# Side-chain replacements in a nanobody directed at a Treponema DUF6922 protein

A tryptophan borne on a helix marked the site examined here on the DUF6922 domain-containing protein from Treponema. Nonpolar residues from the helices and the N-terminal loop shared the site with it, along with several charged side chains. Both the structures and the binding outcomes below were predictions drawn from modelled complexes, and none was measured.

Target sequence: MFFADYETHKKEQISQSILWEYDTKAPDWDWNIMSKIVVARVLEYGRPEDYYAMFQLYGGFERVKNIVVQIPHLSPKELNWSCLLFDLKKEDFLCCKRTLSRKLHLNC

Starting nanobody (VHH): QLQLVESGGGLVQAGGSMRLSCAASGSFRYSVDGWHRQAPGKQRELVAAIFLETTEYDDSVKGRFTISRDNTKNTVYLQMNSLKVEDTAVYYCARIEWDRGIKFYWGQGTQVTVSS

Here is the predicted structure of the unmutated complex.
Amino acid sequence: MFFADYETHKKEQISQSILWEYDTKAPDWDWNIMSKIVVARVLEYGRPEDYYAMFQLYGGFERVKNIVVQIPHLSPKELNWSCLLFDLKKEDFLCCKRTLSRKLHLNC
Amino acid sequence: QLQLVESGGGLVQAGGSMRLSCAASGSFRYSVDGWHRQAPGKQRELVAAIFLETTEYDDSVKGRFTISRDNTKNTVYLQMNSLKVEDTAVYYCARIEWDRGIKFYWGQGTQVTVSS
């Protein structure tokens, strides 16, 4: 399992540069409420240190996997990468199950 | 532009061994490296992947195939032992790099044919 050693990576933090439009230090910011956005940004723009921080922040592989499958939209690139990283199939993703994904022009 | 070049494929008898190599251009980078295969009429499937010290294998090849990486040569290997006819496929090396997000790279493929 990739990043399985995340518990030893306690110094890593989610880079502000992948959340550029958000003030994550604002009083109304909540990492748990925003989890789908944060996880999607790590998958889209993150570096290995952001992955370690993500697993540490959200409580490990299985909990992050559960967030990933609920993300409203993932590009084909991110979807393929997520399937590899979490050992998932495209049909496991909520956006692929409930959306108009049968239309060829719609991505998850 | 990263280029991946496979080598080492060919014809081998069942029960035999073969080693595939995938040389990547440029210097070492953090990457997930892997091998996929595509048999005639089938979809491309993951065979093995490596990231740092962690390896992952498809169940059909566990105990027979070994993925490894030489960072000084920027080269990934697939050692295939106890080969079976059903291992016959085009083998593709693949790399996932972090460079302003995820970038996927594929090699051209190398044919592996296992005869009975």
């Amino acid at each position: 399992m990739f990043f399985a050693d995340y518990e030893t990576h306690k110094k890593e933090q989610i880079s502000q540069s992948i959340l550029w439009e958000y003030d994550t230090k604002a009083p109304d910011w909540d990492w748990n409420i925003m989890s789908k956005i944060v996880v999607a940004r790590v998958l889209e723009y993150g570096r290995p240190e952001d992955y370690y921080a993500m697993f540490q922040l959200y409580g490990g592989f299985e909990r992050v996997k559960n967030i990933v499958v609920q993300i409203p939209h993932l590009s084909p690139k991110e979807l393929n990468w997520s399937c590899l990283l979490f050992d998932l199939k495209k049909e496991d993703f909520l956006c692929c199950k409930r959306t108009l994904s049968r239309k060829l022009h719609l991505n998850c | 532009q990263l280029q991946l070049v496979e080598s080492g494929g060919g014809l081998v008898q069942a029960g035999g061994s073969m080693r595939l190599s995938c040389a990547a251009s440029g210097s070492f980078r953090y990457s997930v490296d892997g091998w996929h295969r595509q048999a005639p009429g089938k979809q491309r499937e993951l065979v093995a992947a490596i990231f740092l010290e962690t390896t992952e294998y498809d169940d059909s090849v566990k105990g027979r195939f070994t993925i490894s990486r030489d960072n000084t040569k920027n080269t990934v290997y697939l050692q295939m032992n106890s080969l079976k006819v059903e291992d016959t496929a085009v083998y593709y090396c693949a790399r996932i790099e972090w460079d302003r997000g995820i970038k996927f790279y594929w090699g051209q493929g190398t044919q592996v044919t296992v005869s009975s």

Residues were numbered sequentially along each chain, not by an antibody scheme. In the starting model the tryptophan, target Trp81, was met by binder Val32 in CDR1 and by Ile96, Trp98, Ile102 and Phe104 in CDR3, while CDR2 lay against the target's N-terminus. Each step applied one or more replacements to the running best and was judged against it.

1. With A49L, predicted engagement of the target intensified. Ala49, in CDR2, had only grazed target Phe2, whereas leucine rested against both Phe2 and Leu84, and binder Phe104 also reached target Leu84. The longer nonpolar side chain probably filled spare room in this version of the interface, and it was carried forward.

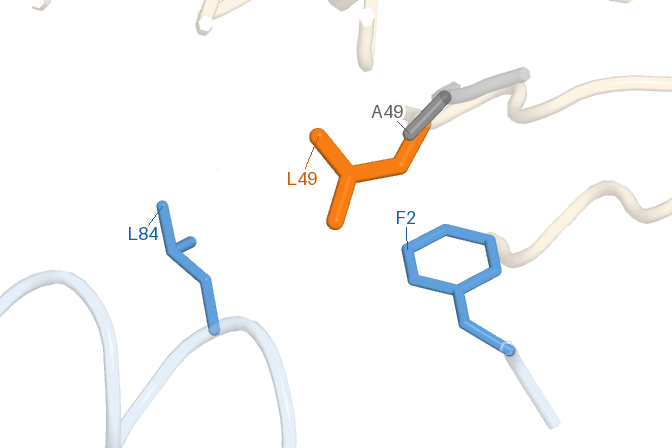
A49L beside target Phe2 and Leu84, with the old side chain in gray, the new one in orange and target residues in blue. In every panel, a dashed line is a polar contact in that particular model; the discussion ignores those that don't recur across predictions.

2. The F51G/W98F variant was dropped, being predicted to bind far worse. Binder Phe51, in CDR2, had covered target Phe2 and Phe3, and binder Trp98 had lain among target Phe3, Arg47, Pro48, Tyr51 and Trp81. With one ring deleted and the other reduced, no reliable binding pose emerged. Lost aromatic packing was a plausible cause, although the two replacements could not be separated.

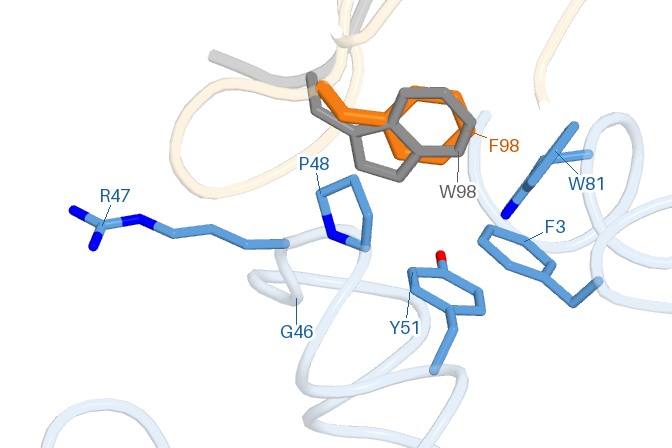
W98F among target Phe3, Gly46, Arg47, Pro48, Tyr51 and Trp81.

3. F51Y gave a binder expected to be far looser than the running best. The variant could not be placed on the target with confidence, although it differed only by a hydroxyl. The nonpolar contact with target Phe2 and Phe3 may have offered that group neither room nor a hydrogen-bonding partner.

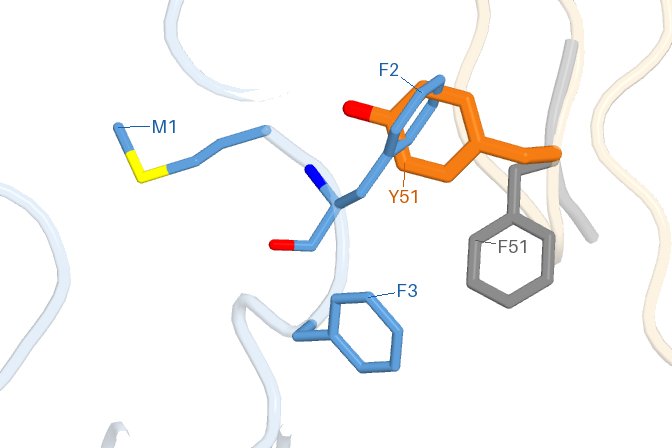
F51Y laid onto the earlier design's pose, with target Met1, Phe2 and Phe3.

4. The computed consequence of I102L for complex formation was a loss. Ile102 had leaned on target Lys77 and Trp81, and its backbone had hydrogen-bonded to Lys77. Leucine kept the bond and the Trp81 contact but no longer packed against Lys77. Binder Trp98 gained a hydrogen bond to the backbone of target Gly46 while losing target Phe3, and binder Phe104 left target Leu84, suggesting that the altered branching disturbed nearby CDR3 packing.

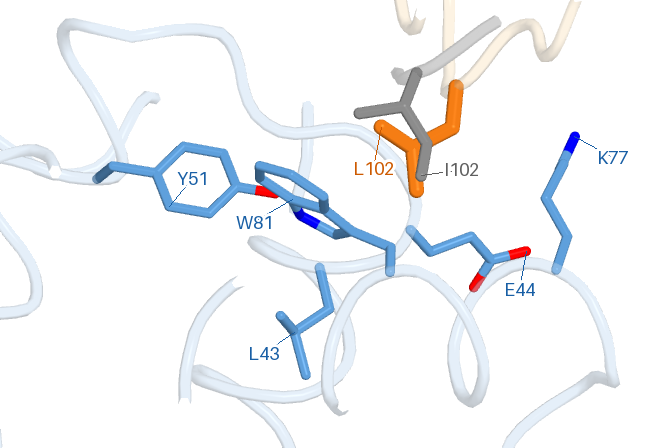
I102L with target Leu43, Glu44, Tyr51, Lys77 and Trp81.

5. Y30D made a better binder in the prediction and joined the running best. Tyr30, in CDR1, had met target Pro48 in the starting model but by now had no consistent contact, and aspartate only brushed that proline. The contacts did not explain the gain, though a longer-range attraction to target Arg47 was conceivable.

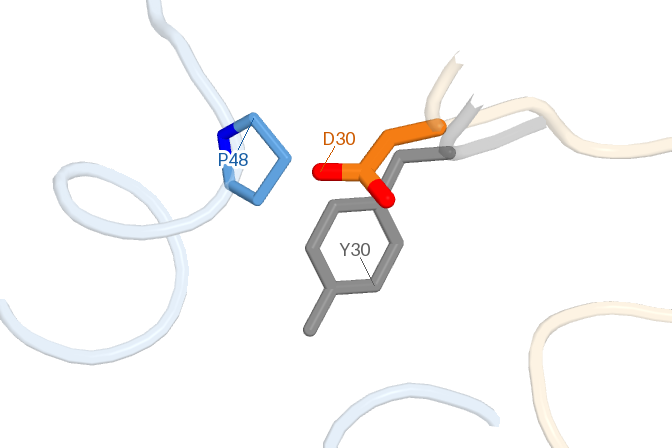
Y30D near target Pro48.

6. Predicted affinity for the T54V variant stayed about the same. Threonine and valine are similar in shape, and at this CDR2 position both lay against target Met1 and Phe2. The hydroxyl therefore seemed to matter little, and Thr54 remained.

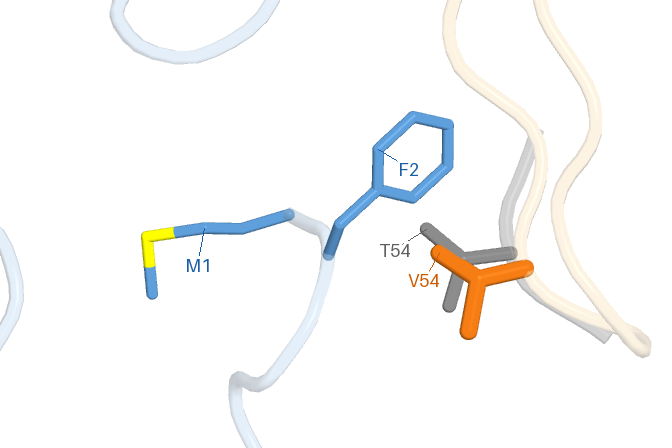
T54V against target Met1 and Phe2.

7. With F104D, modelled engagement persisted essentially unchanged. The CDR3 ring had spanned target Lys77, Asn80, Trp81 and Leu84, whereas aspartate scarcely reached Lys77. Either that packing contributed little or attraction to the lysine offset its loss. The running best kept Phe104.

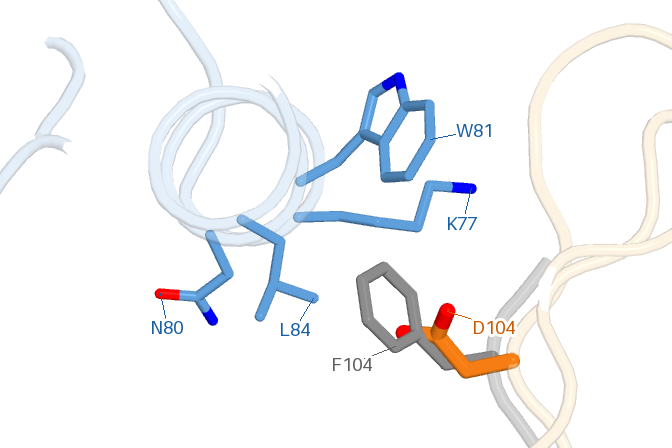
F104D with target Lys77, Asn80, Trp81 and Leu84.

8. The G101I variant was set aside, with far worse predicted binding. Gly101, in CDR3, had lightly touched target Glu44 and Tyr45, and isoleucine left no dependable model of the complex. A branched side chain may have collided with the target or prevented a backbone conformation open to glycine.

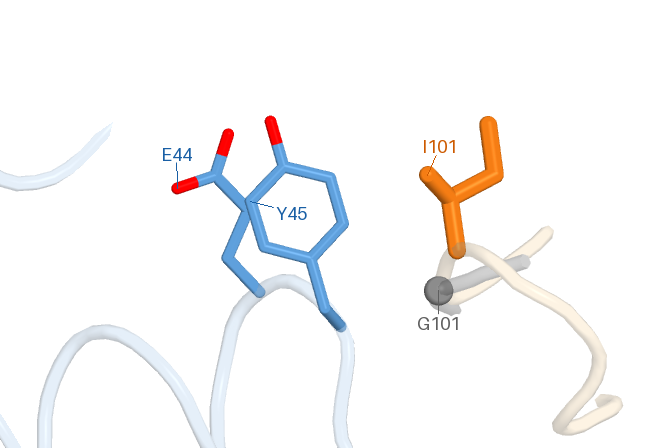
G101I next to target Glu44 and Tyr45.

9. L49I left the binder far looser, by prediction, than the running best. Leucine had contacted target Phe2 in the current model, and isoleucine reached both Phe2 and Leu84, but binder Phe104 withdrew from target Asn80 and Leu84. These shifts hardly accounted for so large a loss. Branching close to the backbone may have fitted this position poorly.

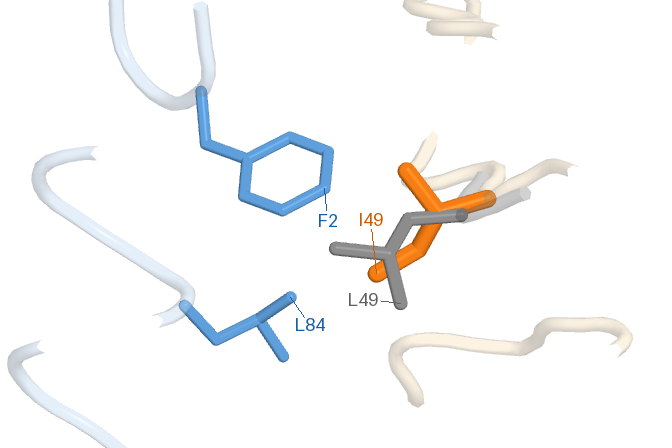
L49I beside target Phe2 and Leu84.

10. For W98S, the predicted consequence for complex formation was a large loss. Serine could not span the surface that the indole had covered on target Phe3, Arg47, Pro48, Tyr51 and Trp81, and no trustworthy pose was obtained. Because it was made alone, this replacement pointed to binder Trp98 as an anchor.

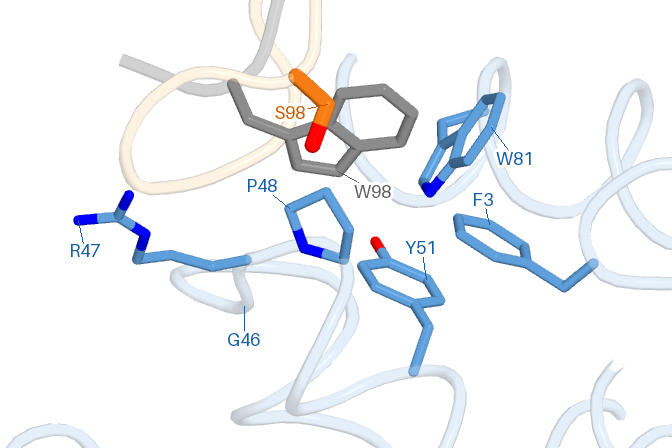
W98S among target Phe3, Gly46, Arg47, Pro48, Tyr51 and Trp81.

11. E56K yielded a better predicted binder and was carried forward. Glu56, in CDR2, had hydrogen-bonded to the backbone of target Met1. Lysine instead lay along target Phe2, hydrogen-bonded to the backbones of Leu84 and Leu85, and formed a salt bridge with Asp87. A helix ends at this part of the target, and its free carbonyls and the nearby carboxylate probably made a favorable setting for a positive charge.

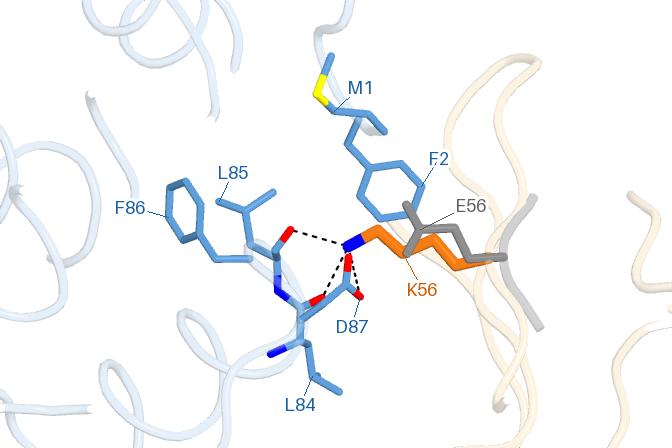
E56K with target Met1, Phe2, Leu84, Leu85, Phe86 and Asp87.

12. Predicted affinity for the L49A/I102L variant went up, and it became the running best. Ala49 only skimmed target Phe2 and Leu84, where leucine had packed, and binder Phe104 lost target Leu84. Leu102 stayed on target Trp81 and added Glu78, giving up the backbone hydrogen bond to Lys77. Steps 1 and 4 had argued against each replacement, and the contacts did not clearly explain the reversal. It may have depended on their pairing, or on the binder now carrying Asp30 and Lys56.

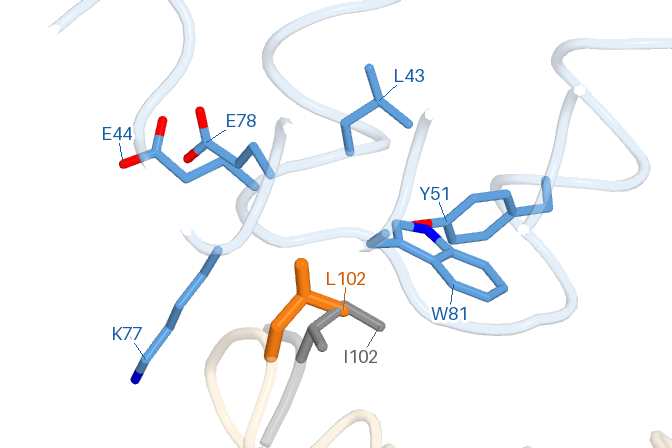
I102L with target Leu43, Glu44, Tyr51, Lys77, Glu78 and Trp81.

13. With K56H, predicted engagement waned. Histidine settled against target Leu84, as did binder Ala49, but the lysine's backbone hydrogen bonds, its contact with target Phe2 and its salt bridge to target Asp87 disappeared. Being shorter and mostly uncharged, histidine was presumably a poorer match for the helix end.

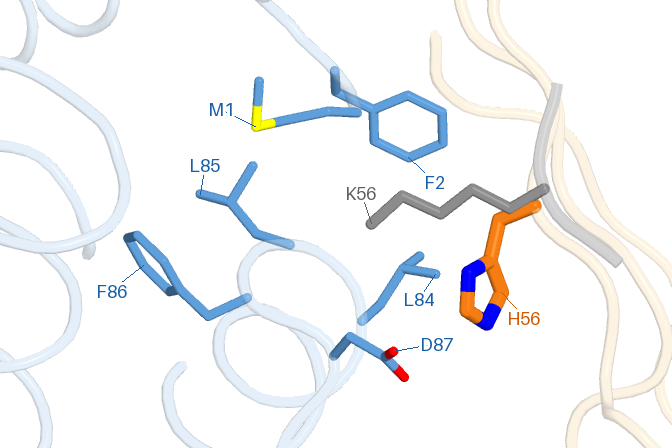
K56H with target Met1, Phe2, Leu84, Leu85, Phe86 and Asp87.

14. The W98Y/F104E variant was dropped for worse computed binding. Tyr98 retained target Phe3, Pro48, Tyr51 and Trp81 but lost Arg47, while Glu104 traded packing on target Lys77 for glancing contact with Lys77 and Asn80. Elsewhere, binder Val32 reached target Leu84, binder Asp99 met target Pro48, and the backbones of binder Arg100 and target Gly46 formed a hydrogen bond. The smaller ring at position 98 may have been costly, but neither replacement was tested alone.

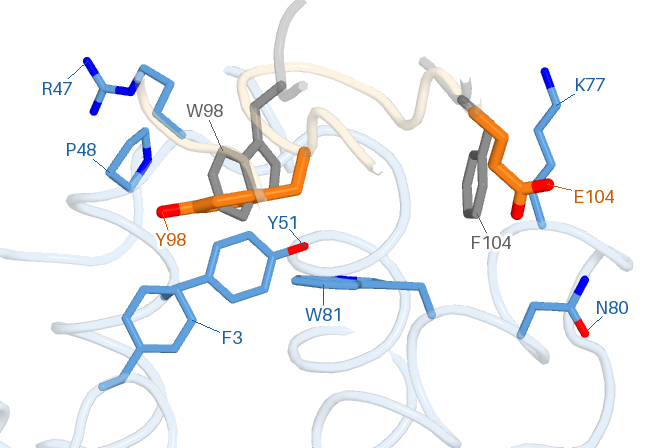
W98Y/F104E with target Phe3, Arg47, Pro48, Tyr51, Lys77, Asn80 and Trp81.

15. K56E produced a binder expected to be much looser than the running best. Glutamate returned to the backbone of target Met1 and still lay on Phe2, but the links to target Leu84, Leu85 and Asp87 were gone. A carboxylate cannot donate hydrogen bonds to carbonyls and would repel the aspartate, which supported the interpretation of step 11.

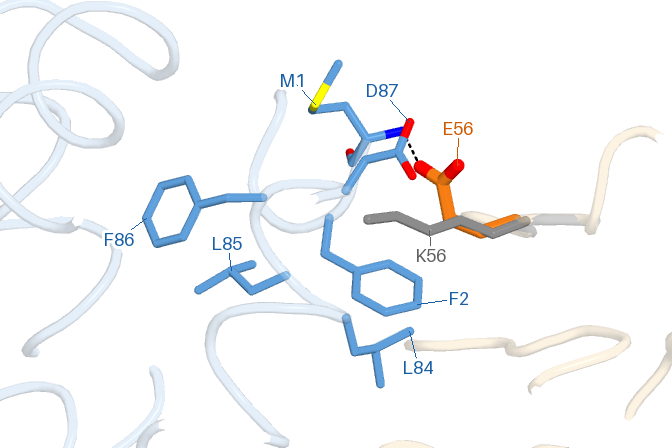
K56E with target Met1, Phe2, Leu84, Leu85, Phe86 and Asp87.

16. D99S brought a loss in predicted complex formation. Asp99, in CDR3, had held no stable contact, whereas the serine's backbone hydrogen-bonded to target Arg47. Binder Ala49 also gained target Phe2, and binder Leu102 gained packing and a backbone hydrogen bond with target Lys77. These additions left the decline unexplained; the aspartate's charge may have attracted Arg47 from a distance or helped to shape the loop.

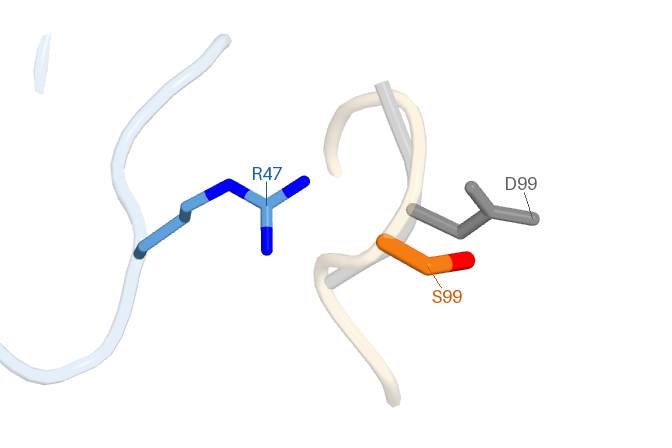
D99S near target Arg47.

17. G101Q/L102V made a far worse binder in the prediction. Gly101 had sat at the edge of target Glu44 and Tyr45, and binder Leu102 against target Glu78 and Trp81, but the variant had no credible placement. The result echoed the removal of glycine in step 8, although the shorter valine could also have contributed.

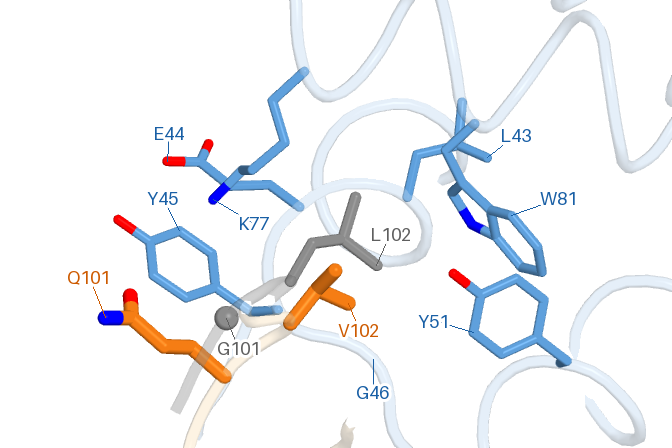
G101Q/L102V with target Leu43, Glu44, Tyr45, Gly46, Tyr51, Lys77 and Trp81.

18. Predicted affinity for the F104Y variant remained roughly level, and Phe104 was retained. Tyrosine preserved the packing against target Lys77 and added hydrogen bonds to the backbones of target Lys77 and Trp81. Those bonds may merely have replaced ones otherwise made with water.

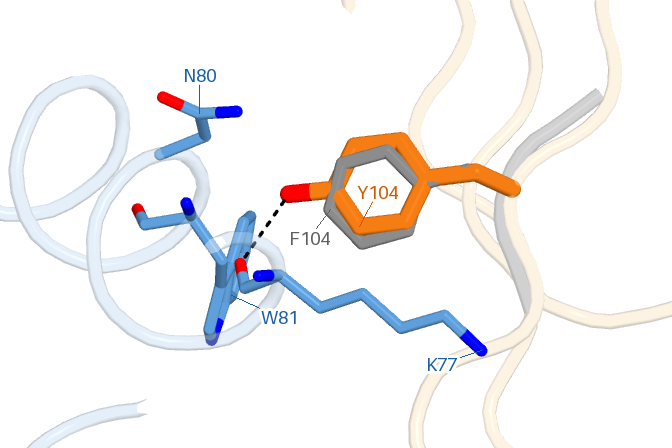
F104Y beside target Lys77, Asn80 and Trp81.

19. With F104M, modelled engagement weakened. Methionine lay against target Asn80 instead of Lys77. Binder Ala49 gained target Phe2, and the backbone of binder Leu102 bonded to target Lys77 and to the backbone of target Glu44. Since aspartate had been tolerated here in an earlier background, loss of the ring was not a sufficient explanation, and the cause remained unclear.

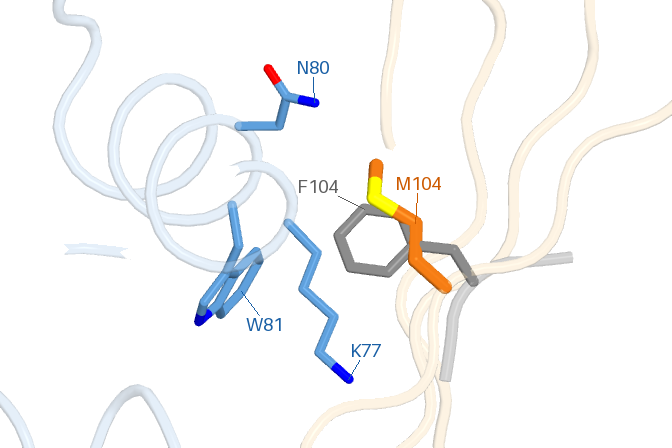
F104M beside target Lys77, Asn80 and Trp81.

The best design overall was that of step 12, which differed from the start by Y30D/E56K/I102L, position 49 having returned to alanine. It was predicted to bind far better than the starting nanobody, and its interface was modelled with confidence.

Final sequence: QLQLVESGGGLVQAGGSMRLSCAASGSFRDSVDGWHRQAPGKQRELVAAIFLETTKYDDSVKGRFTISRDNTKNTVYLQMNSLKVEDTAVYYCARIEWDRGLKFYWGQGTQVTVSS

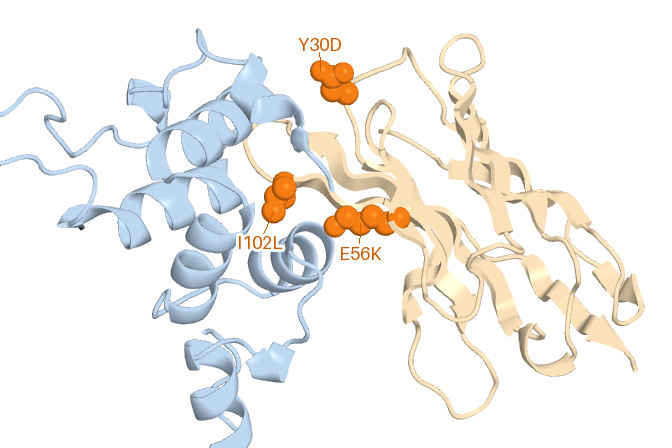
The whole final complex, with the target in pale blue, the binder in pale orange and the side chains that differ from the start as orange spheres.

Taken together, the predictions favored a nonpolar interface supported by a well-placed positive charge. Binder Trp98 supplied a large aromatic surface linking target Phe3, Arg47, Pro48, Tyr51 and Trp81, with binder Val32, Ile96 and Leu102 also gathered around Trp81. The target's N-terminus was suited by phenylalanine at binder position 51 and by either threonine or valine at 54. At binder position 56, the long, cationic lysine best matched the helix end and target Asp87. The predictions also preferred glycine at 101 and aspartate at 30 and 99, despite little direct contact.

The replacements to avoid in the binder were tyrosine at 51, isoleucine at 49, glutamate or histidine at 56, a smaller residue at 98 and a bulky one at 101. Position 104 accepted phenylalanine, tyrosine or aspartate but fared worse with methionine. Alanine at 49 and leucine at 102 were favored as a pair alongside Asp30 and Lys56, so those positions were best judged together and in the context of the surrounding sequence.